The binder covers two neighbouring kinds of surface on this target. One is a stretch of helix and the loop after it, which offers a histidine, some valines and small polar residues. The other is made of strands and a turn, with a tyrosine, a threonine, more greasy side chains and a pair of aspartates. A good partner therefore has to deal with grease, exposed backbone and negative charge at once.

The target is a hotdog fold thioesterase from Flavobacteriia, and the sequence shown may be only one domain of it. The binder is a 64-residue minibinder. Everything here is computational: the structures are models, the outcomes come from how a model rated each interface, and nothing was measured in a lab.

Target sequence: METLEITYTDVGDNFMTASMPVTSKVHQPDGVLNGGATVALAESLGGAASHVFVDTSKYLVRGVEIAANHLKSVRSGHVHAKAVLLHKGRTLQLWDIKVTDDEGNLISVVKLTNILLPKS
Starting binder sequence: QELFSDEEIEKAIEEFLKNPDDFNYEAFLKFLQSLAAQIRESKKDPEKYKRLMKAFNRLLDVLQ

Backbone model:
């Protein structure tokens, strides 16, 4: 978290939000935000949300798939992620994670699929 | 009703960090989730919300 400087900004009934500054630490060589950093933000947010919304004393939450589409470049400011729990089954969770720039423009969409594994 | 004061939150964080080898993960998660519930109920009080969100971020950093 400290390397990317992710800050969790809100928690609701079925969602959480976070933000991350866009600095040279997360740039590609051409000066735009690296898509991998955006995925790391989404994965951190989904992981944190899992501890909030799942009985993790009884279940391990393990990521099965993360799929991202990067729609717009960002050079500075912050990016803002909102993770919404679309599905919570007995064994699967699906998170919808939308990432926006400071103006609210959609920059990436991410789907995160987790499985719930009983603890031994 | 108010479950945790600022002082109780700081003391709990220090207790969880005191001995990482003897970390009570289950108790920590219950505390984290109780704090999340307080945050959801505090949105009408911006000062309380801000303080609780700061503590929430500190707790989530422990899980990293």
């Amino acid at each position: 978290m400290e390397t990317l400087e992710i800050t969790y900004t809100d928690v609701g009934d079925n969602f959480m939000t976070a933000s991350m500054p866009v600095t040279s630490k997360v740039h590609q060589p051409d000066g735009v935000l690296n898509g991998g950093a955006t995925v790391a933000l989404a994965e951190s947010l989904g992981g944190a949300a899992s501890h909030v919304f799942v009985d993790t004393s009884k279940y391990l939450v393990r990521g099965v798939e993360i799929a991202a589409n990067h729609l717009k470049s960002v050079r500075s400011g912050h990016v803002h992620a909102k993770a919404v729990l679309l599905h919570k089954g007995r064994t699967l969770q699906l998170w919808d994670i939308k990432v926006t720039d400071d103006e609210g423009n959609l920059i990436s969409v991410v789907k995160l699929t987790n499985i719930l594994l009983p603890k031994s | 009703q108010e479950l945790f004061s600022d002082e109780e939150i700081e003391k709990a964080i220090e207790e969880f960090l005191k001995n990482p080898d003897d970390f009570n993960y289950e108790a920590f998660l219950k505390f984290l989730q109780s704090l999340a519930a307080q945050i959801r109920e505090s949105k009408k009080d911006p000062e309380k919300y801000k303080r609780l969100m700061k503590a929430f971020n500190r707790l989530l950093d422990v899980l990293q």

In the starting model, the binder's helix 2 lies over the target's helix and loop. Its Tyr25, Leu29 and Leu32 pack on the target's His51, while Gln33 hydrogen-bonds to the backbone of His51 and Val54. Further along, Arg40 forms a salt bridge with the target's Asp13, and Lys43 forms one with Asp10. From helix 3, Tyr49 hydrogen-bonds to Asp10, Met53 packs on Thr9 and Asp10, Phe56 sits on Val11, Met16 and Val52, Asn57 hydrogen-bonds to the backbone of Tyr8, and Leu60 packs on Tyr8 and Ala48.

Each trial was compared with the parent sequence, meaning the best design so far, and replaced it only if it was predicted to be better.

In trial 1, Glu26His + Arg40Glu appeared roughly inconsequential for binding, as far as the model could predict, so the parent sequence stayed. His26 kept the packing on the target's Ser57 that Glu26 had. At position 40 the salt bridge to Asp13 was replaced by a like charge close by. That should be unfavourable, so the salt bridge was probably contributing little to the prediction.

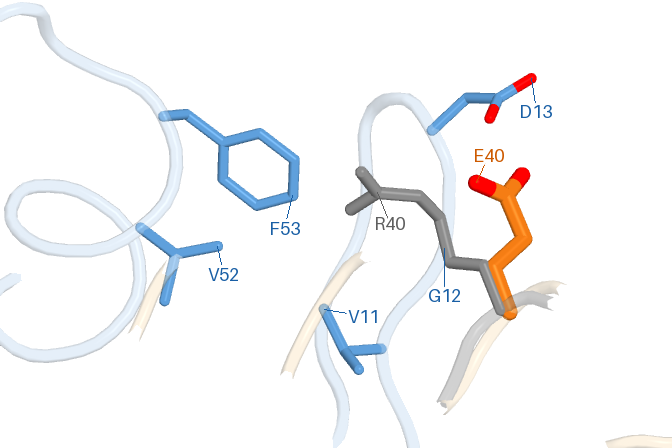
Close-up of Arg40Glu, with the old side chain in gray, the new one in orange and target residues including Gly12 and Asp13 in blue. Dashes in these pictures mark polar contacts in a single prediction; the discussion ignores those that don't recur across predictions.

Trial 2 was Pro20Val + Phe56Leu. Within the binder, this change was predicted to decrease affinity for the target, and the parent sequence was kept. Residue 20 had no steady target contact before or after. Phe56 had packed on the target's Val11, Met16 and Val52, whereas Leu56 made only slight contact with Val11 and Met16. Leucine is smaller and has no aromatic ring, so it probably filled this greasy patch less well.

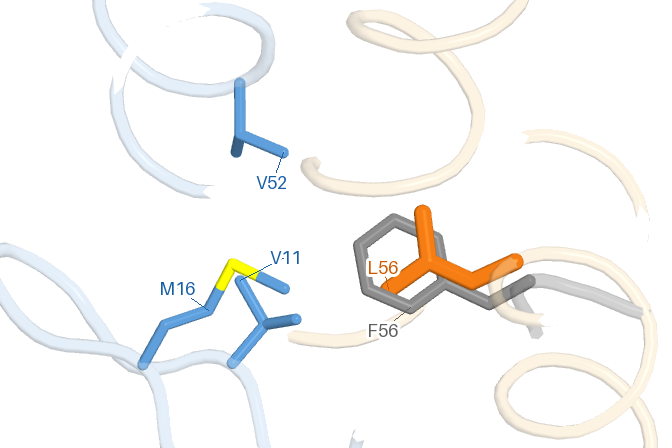
Close-up of Phe56Leu beside the target's Val11, Met16 and Val52.

Trial 3 was Arg40Glu + Met53His. For the binder in complex with the target, this variant was predicted to be a strongly affinity-reducing change, and it was dropped. The model gave no placement reliable enough to read new contacts from. What was at stake was Arg40's salt bridge with Asp13 and Met53's packing on the target's Thr9 and Asp10. Arg40Glu had been tolerated in trial 1, so suspicion falls on Met53His, although the pair was never separated.

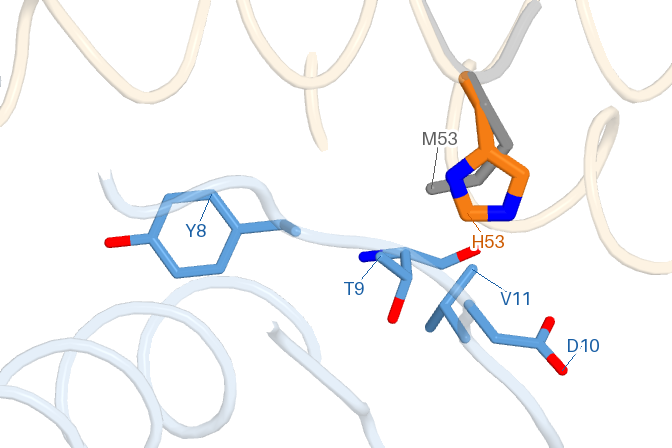
Close-up of Met53His near the target's Tyr8, Thr9, Asp10 and Val11.

In trial 4, Gln33Leu + Met53Phe appeared severely detrimental to binding in the prediction, and the parent sequence carried on. Again the modelled pose was too uncertain to interpret. Gln33 had been hydrogen-bonding to the backbone of the target's His51 and Val54, which a leucine side chain cannot do. Met53 had been packing on Thr9 and Asp10. Either mutation, or both, could be to blame.

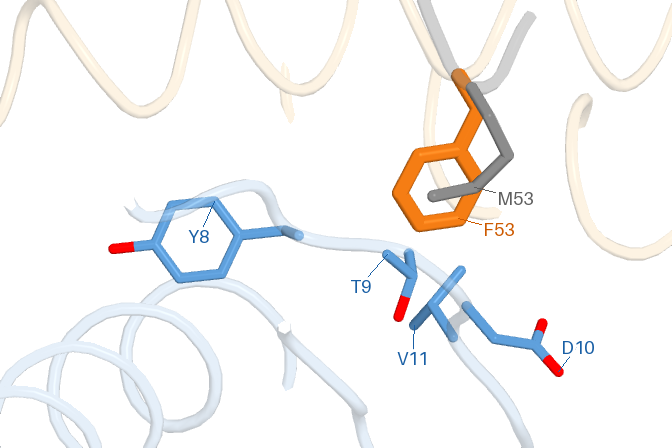
Close-up of Met53Phe near the target's Tyr8, Thr9, Asp10 and Val11.

Trial 5 was Leu29Lys + Ala36Leu. Within the binder, this change was predicted to decrease affinity for the target, so it was not kept. Lys29 gave up Leu29's packing on the target's His51 and only grazed Thr56 and Ser57. Leu36 did gain packing on Val11 and Val52, but Gln33 lost its packing on Val52 and its hydrogen bond to the backbone of His51. Putting a charged side chain where a greasy one had packed is a plausible part of the cost.

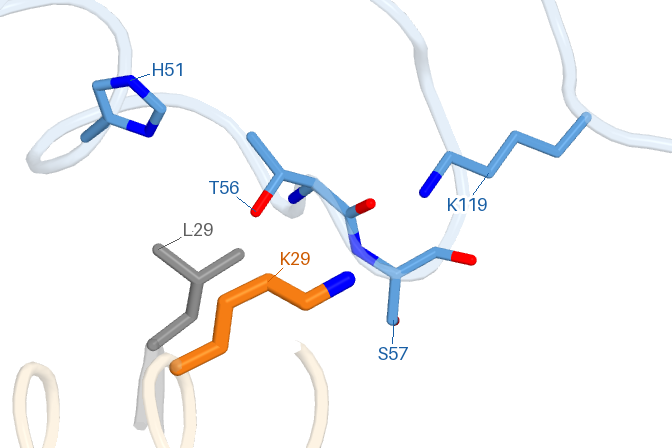
Close-up of Leu29Lys with the target's His51, Thr56, Ser57 and Lys119.

Trial 6 was Tyr25Met + Arg40Lys. For the binder in complex with the target, this variant was predicted to be a more or less affinity-neutral change, and the parent sequence stayed in place. Met25 made no steady contact, so Tyr25's hydrogen bond to His51 and its packing there were gone. Lys40 still packed on Gly12 but no longer formed the salt bridge with Asp13. The model seems to place little weight on either set of contacts.

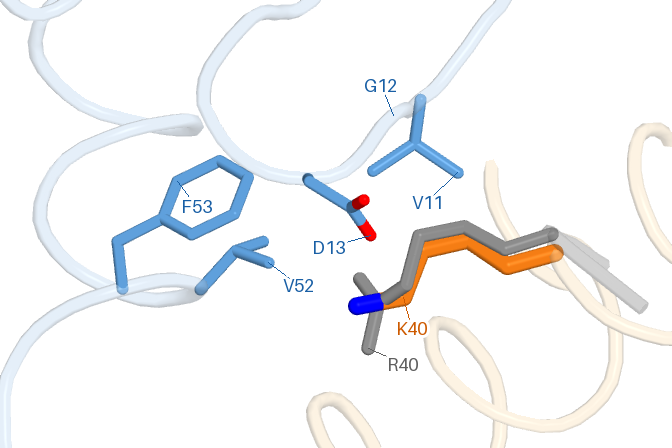
Close-up of Arg40Lys near the target's Gly12, Asp13 and Val11.

In trial 7, Tyr49Ile + Met53Gln appeared severely detrimental to binding, again by prediction, and was discarded. Ile49 could not replace Tyr49's hydrogen bond to the target's Asp10, and Gln53 touched Thr9 only lightly. The whole pose shifted: Tyr25 swapped His51 for the backbone of Val52 and Phe53, and Leu29 lost its packing on His51. An isoleucine has nothing polar to offer an aspartate, which may be part of the problem.

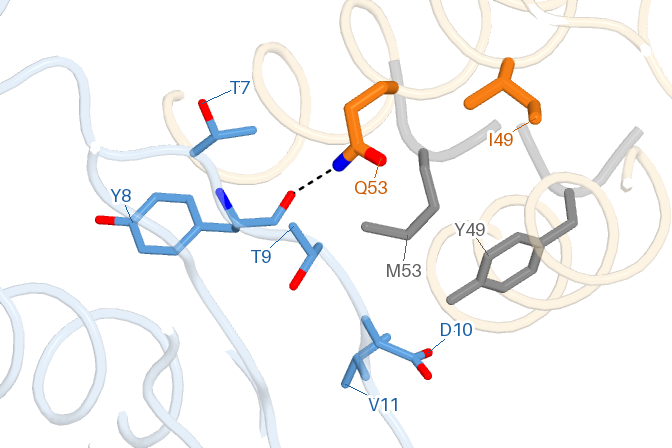
Close-up of Tyr49Ile and Met53Gln near the target's Thr9 and Asp10.

Trial 8 was Ser42Ala + Tyr49His. Within the binder, this change was predicted to increase affinity for the target, and it became the new parent sequence. Residue 42 had no steady target contact either way. His49 kept the hydrogen bond to the target's Asp10, and Met53 now packed on Tyr8 as well. Lys43, however, lost its salt bridge with Asp10 and its hydrogen bond to the backbone of Val11. Histidine can carry a positive charge, which may suit Asp10, but the share owed to each mutation is unknown.

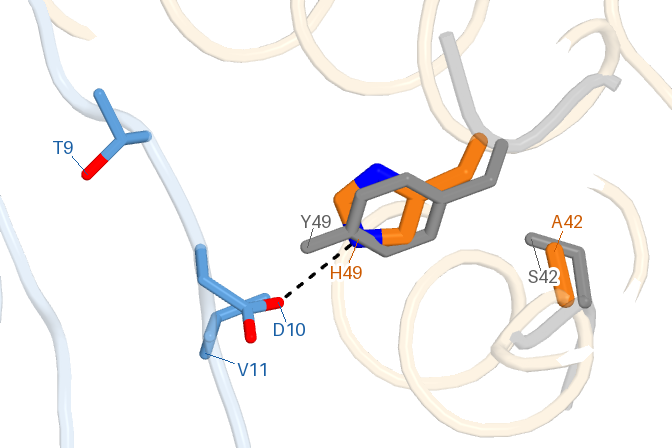
Close-up of Tyr49His and Ser42Ala with the target's Thr9, Asp10 and Val11.

Trial 9 was Tyr25Trp + Gln64Ile, made in the new parent sequence. For the binder in complex with the target, this variant was predicted to be an affinity-reducing change, so the parent stood. Trp25 found no steady contact, losing the hydrogen bond to His51 and the packing on His51 and Ser57. Ile64 packed on the target's Ser44, which Gln64 had barely reached. Met25 had also lost its contacts without harm in trial 6, so the lost contacts alone don't explain this result; tryptophan's bulk might.

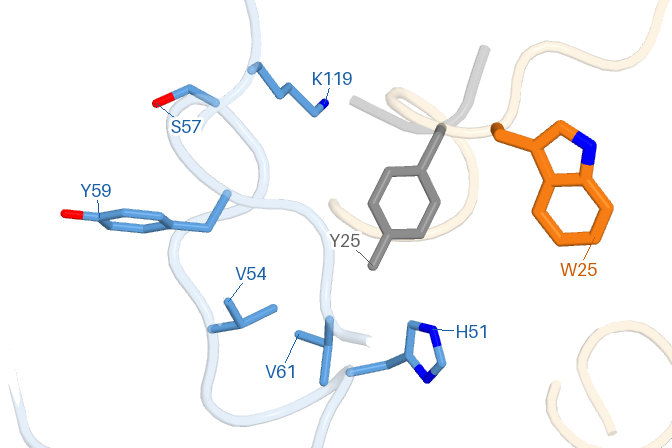
Close-up of Tyr25Trp near the target's His51, Val54 and Ser57.

In trial 10, Arg40Trp + Gln64His appeared detrimental to predicted binding, and the parent sequence was retained. Trp40 still packed on the target's Gly12 and Asp13 and added Phe15, but without the salt bridge. His64 lost Gln64's faint contact with Tyr8 and Ser44. Since Glu40 and Lys40 had each been tolerated in a pair, the missing salt bridge is a weak explanation, and the contacts don't offer a better one.

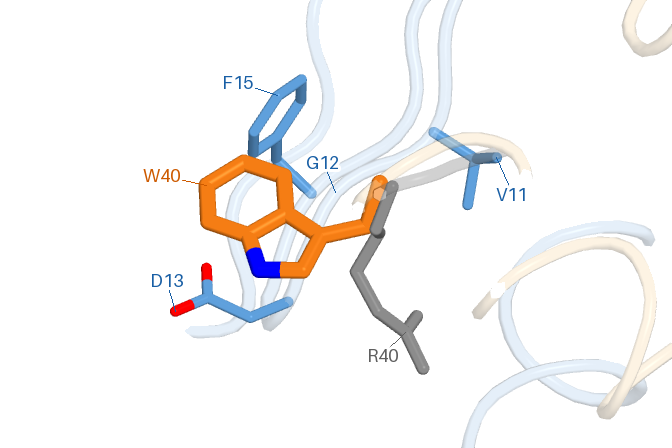
Close-up of Arg40Trp near the target's Gly12, Asp13 and Phe15.

Trial 11 was Leu29Met + Gln33Thr. Within the binder, this change was predicted to decrease affinity for the target, and it went no further. Met29 kept the packing on His51 but lost Val54 and Ser57. Thr33 only brushed His51 and Val52, with none of Gln33's hydrogen bonds to the backbone of His51, Val52 and Val54. Threonine is shorter than glutamine, so it probably could not reach.

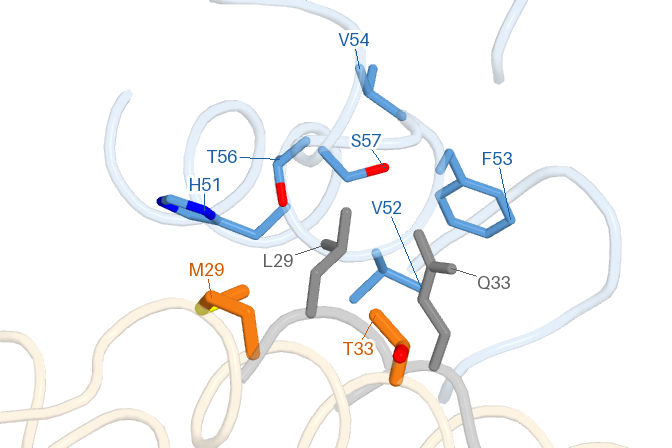
Close-up of Leu29Met and Gln33Thr beside the target's His51, Val52 and Val54.

Trial 12 was Tyr25Glu + Arg40Lys. For the binder in complex with the target, this variant was predicted to be close to an affinity-neutral change, so the parent sequence did not move. Glu25 barely met His51, and Lys40 packed on Gly12 without the salt bridge to Asp13. As in trial 6, clear contacts vanished at both positions with little predicted effect, which suggests that neither site is decisive.

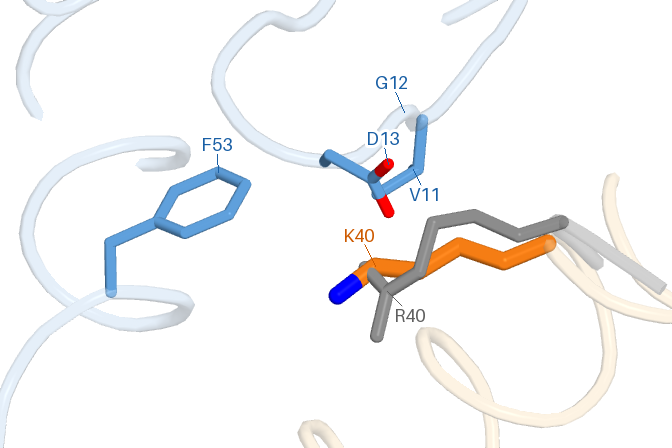
Close-up of Arg40Lys with the target's Val11, Gly12, Asp13 and Phe53.

In trial 13, Leu29Asp + Leu63Pro appeared detrimental to binding in the model's prediction, and the parent sequence was kept. Asp29 exchanged Leu29's packing on the target's His51, Val54 and Ser57 for hydrogen bonds to His51 and Thr56. Pro63 lost Leu63's packing on His51. Phe28, Phe56 and Asn57 picked up new packing, but it did not rescue the design. Proline tends to disrupt helices, so it may have contributed, though the two mutations can't be told apart.

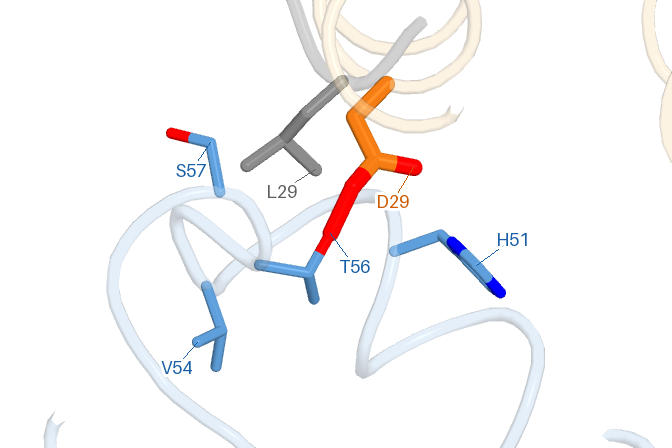
Close-up of Leu29Asp near the target's His51, Val54, Thr56 and Ser57.

Trial 14 was Tyr25Pro + Leu32Phe. Within the binder, this change was predicted to decrease affinity for the target, leaving the parent sequence as it was. Pro25 had no steady contact, while Phe32 packed on His51 as well as the Val52 that Leu32 already covered. Position 25 lies in helix 2, where a proline is a poor fit, and that is the likelier culprit.

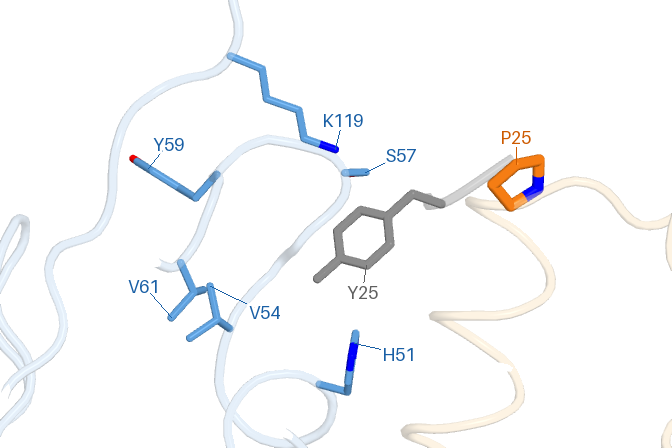
Close-up of Tyr25Pro near the target's His51, Val54 and Ser57.

Trial 15 was Tyr25Leu + Leu29Ile. For the binder in complex with the target, this variant was predicted to be an approximately affinity-neutral change, and the parent sequence remained. Leu25 kept the packing on Ser57 but not the contacts with His51, while Ile29 kept His51 but not Val54 or Ser57. Both new side chains were still greasy, which may be why the thinner contact cost little.

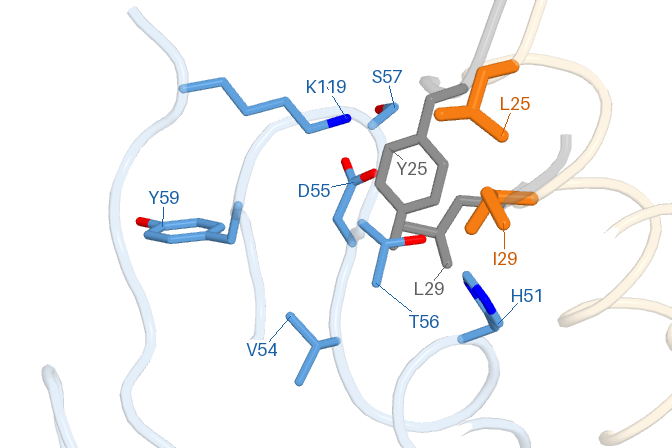
Close-up of Tyr25Leu and Leu29Ile near the target's His51, Val54 and Ser57.

In trial 16, Leu29His + Gln64Asn appeared largely inconsequential for binding, as predicted, and was not carried forward. His29 hydrogen-bonded to the backbone of the target's His51 and Val54 and packed on Val54 and Asp55. Against that, Tyr25 lost its hydrogen bond to His51, and Gln33 lost the one to that residue's backbone. Asn64 made no steady contact. The new polar contacts may simply have offset the lost ones.

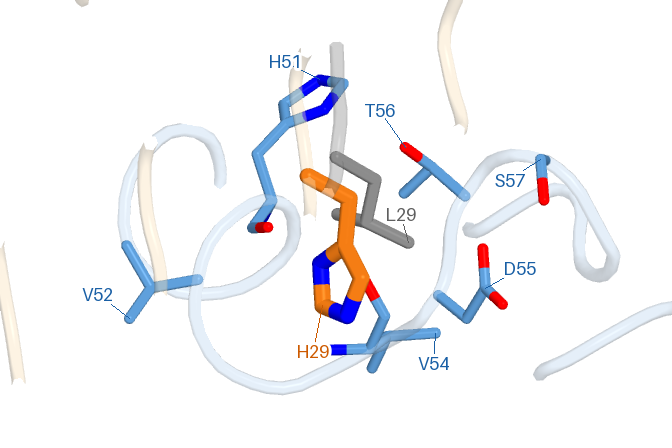
Close-up of Leu29His with the target's His51, Val54 and Asp55.

Trial 17 was Ile39Val + Leu52Ala. Within the binder, this change was predicted to increase affinity for the target, so it became the parent sequence. Val39, slightly smaller than isoleucine, still packed on the target's Val11. Residue 52 had no steady target contact before or after. The contacts don't explain the gain, and the two mutations were not tested apart.

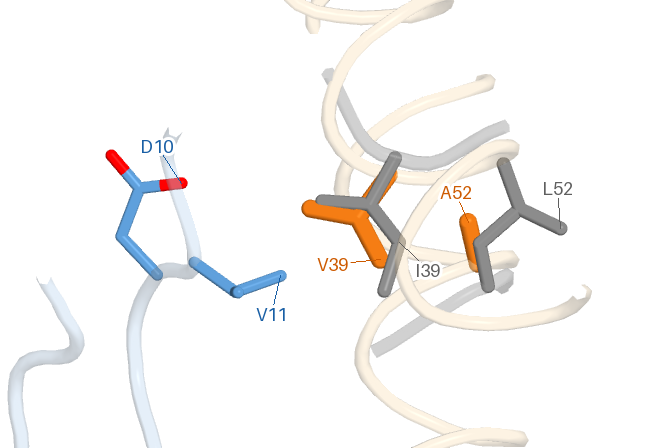
Close-up of Ile39Val and Leu52Ala near the target's Asp10 and Val11.

Trial 18 was Asn57Leu + Leu60Phe, built on that newest parent. For the binder in complex with the target, this variant was predicted to be a strongly affinity-reducing change, and it was rejected. No dependable pose came out of the model. Asn57 had been hydrogen-bonding to the backbone of the target's Tyr8, which leucine's side chain cannot do, and Leu60 had packed on Tyr8 and Ala48. The larger Phe60 may also have fitted badly.

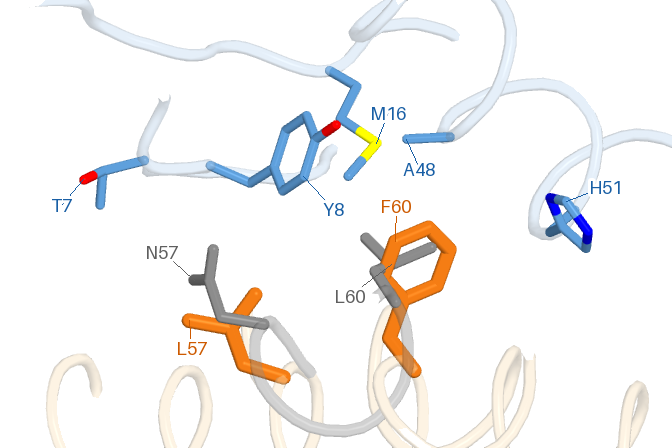
Close-up of Asn57Leu and Leu60Phe near the target's Tyr8, Ala48 and His51.

The best design overall was therefore the parent sequence from trial 17, which was predicted to bind better than the start. It carries Ile39Val, Ser42Ala, Tyr49His and Leu52Ala.

Final binder sequence: QELFSDEEIEKAIEEFLKNPDDFNYEAFLKFLQSLAAQVREAKKDPEKHKRAMKAFNRLLDVLQ

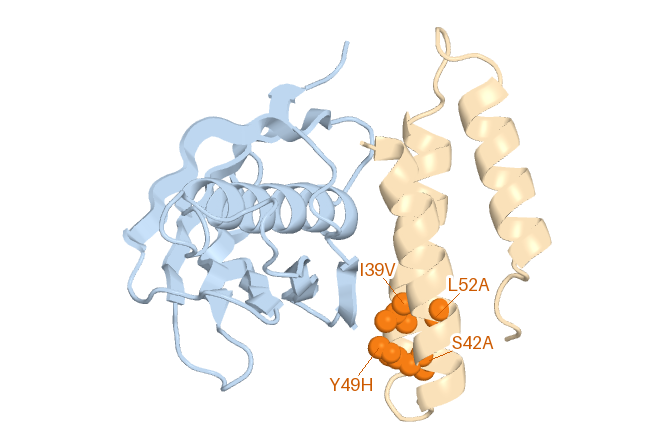
The whole final complex, with the target in pale blue, the binder in pale orange and the side chains that differ from the start as orange spheres.

So what does this target want from a binder? The predictions favor a firm helix 3. Keep Met53 against the target's Tyr8, Thr9 and Asp10: His, Phe and Gln there all featured in the steepest predicted losses, though always alongside another mutation. Keep Asn57 for the backbone of Tyr8 and Leu60 for Tyr8 and Ala48, bearing in mind that those two were only changed together. At position 56, a large aromatic suits Val11, Met16 and Val52 better than leucine seems to. Position 49 calls for a side chain that can hydrogen-bond to Asp10, and histidine is the favored choice so far.

On helix 2, Gln33 looks worth keeping for its reach to the backbone of His51, Val52 and Val54, since both pairs that replaced it fared worse. Position 29 is less strict: Ile and His were tolerated in their pairs, while Lys, Asp and Met appeared in losing ones. A small greasy residue at 39 is enough to pack on Val11.

Positions 25 and 40 are forgiving. Met, Glu and Leu passed at 25, and Lys passed at 40, as did Glu in one of its two pairs. The predictions still advise against Trp at either position and against proline within the helices. Ser42Ala and Leu52Ala came along with both gains without touching the target, so residues outside the interface may matter too, but only testing them singly would show it.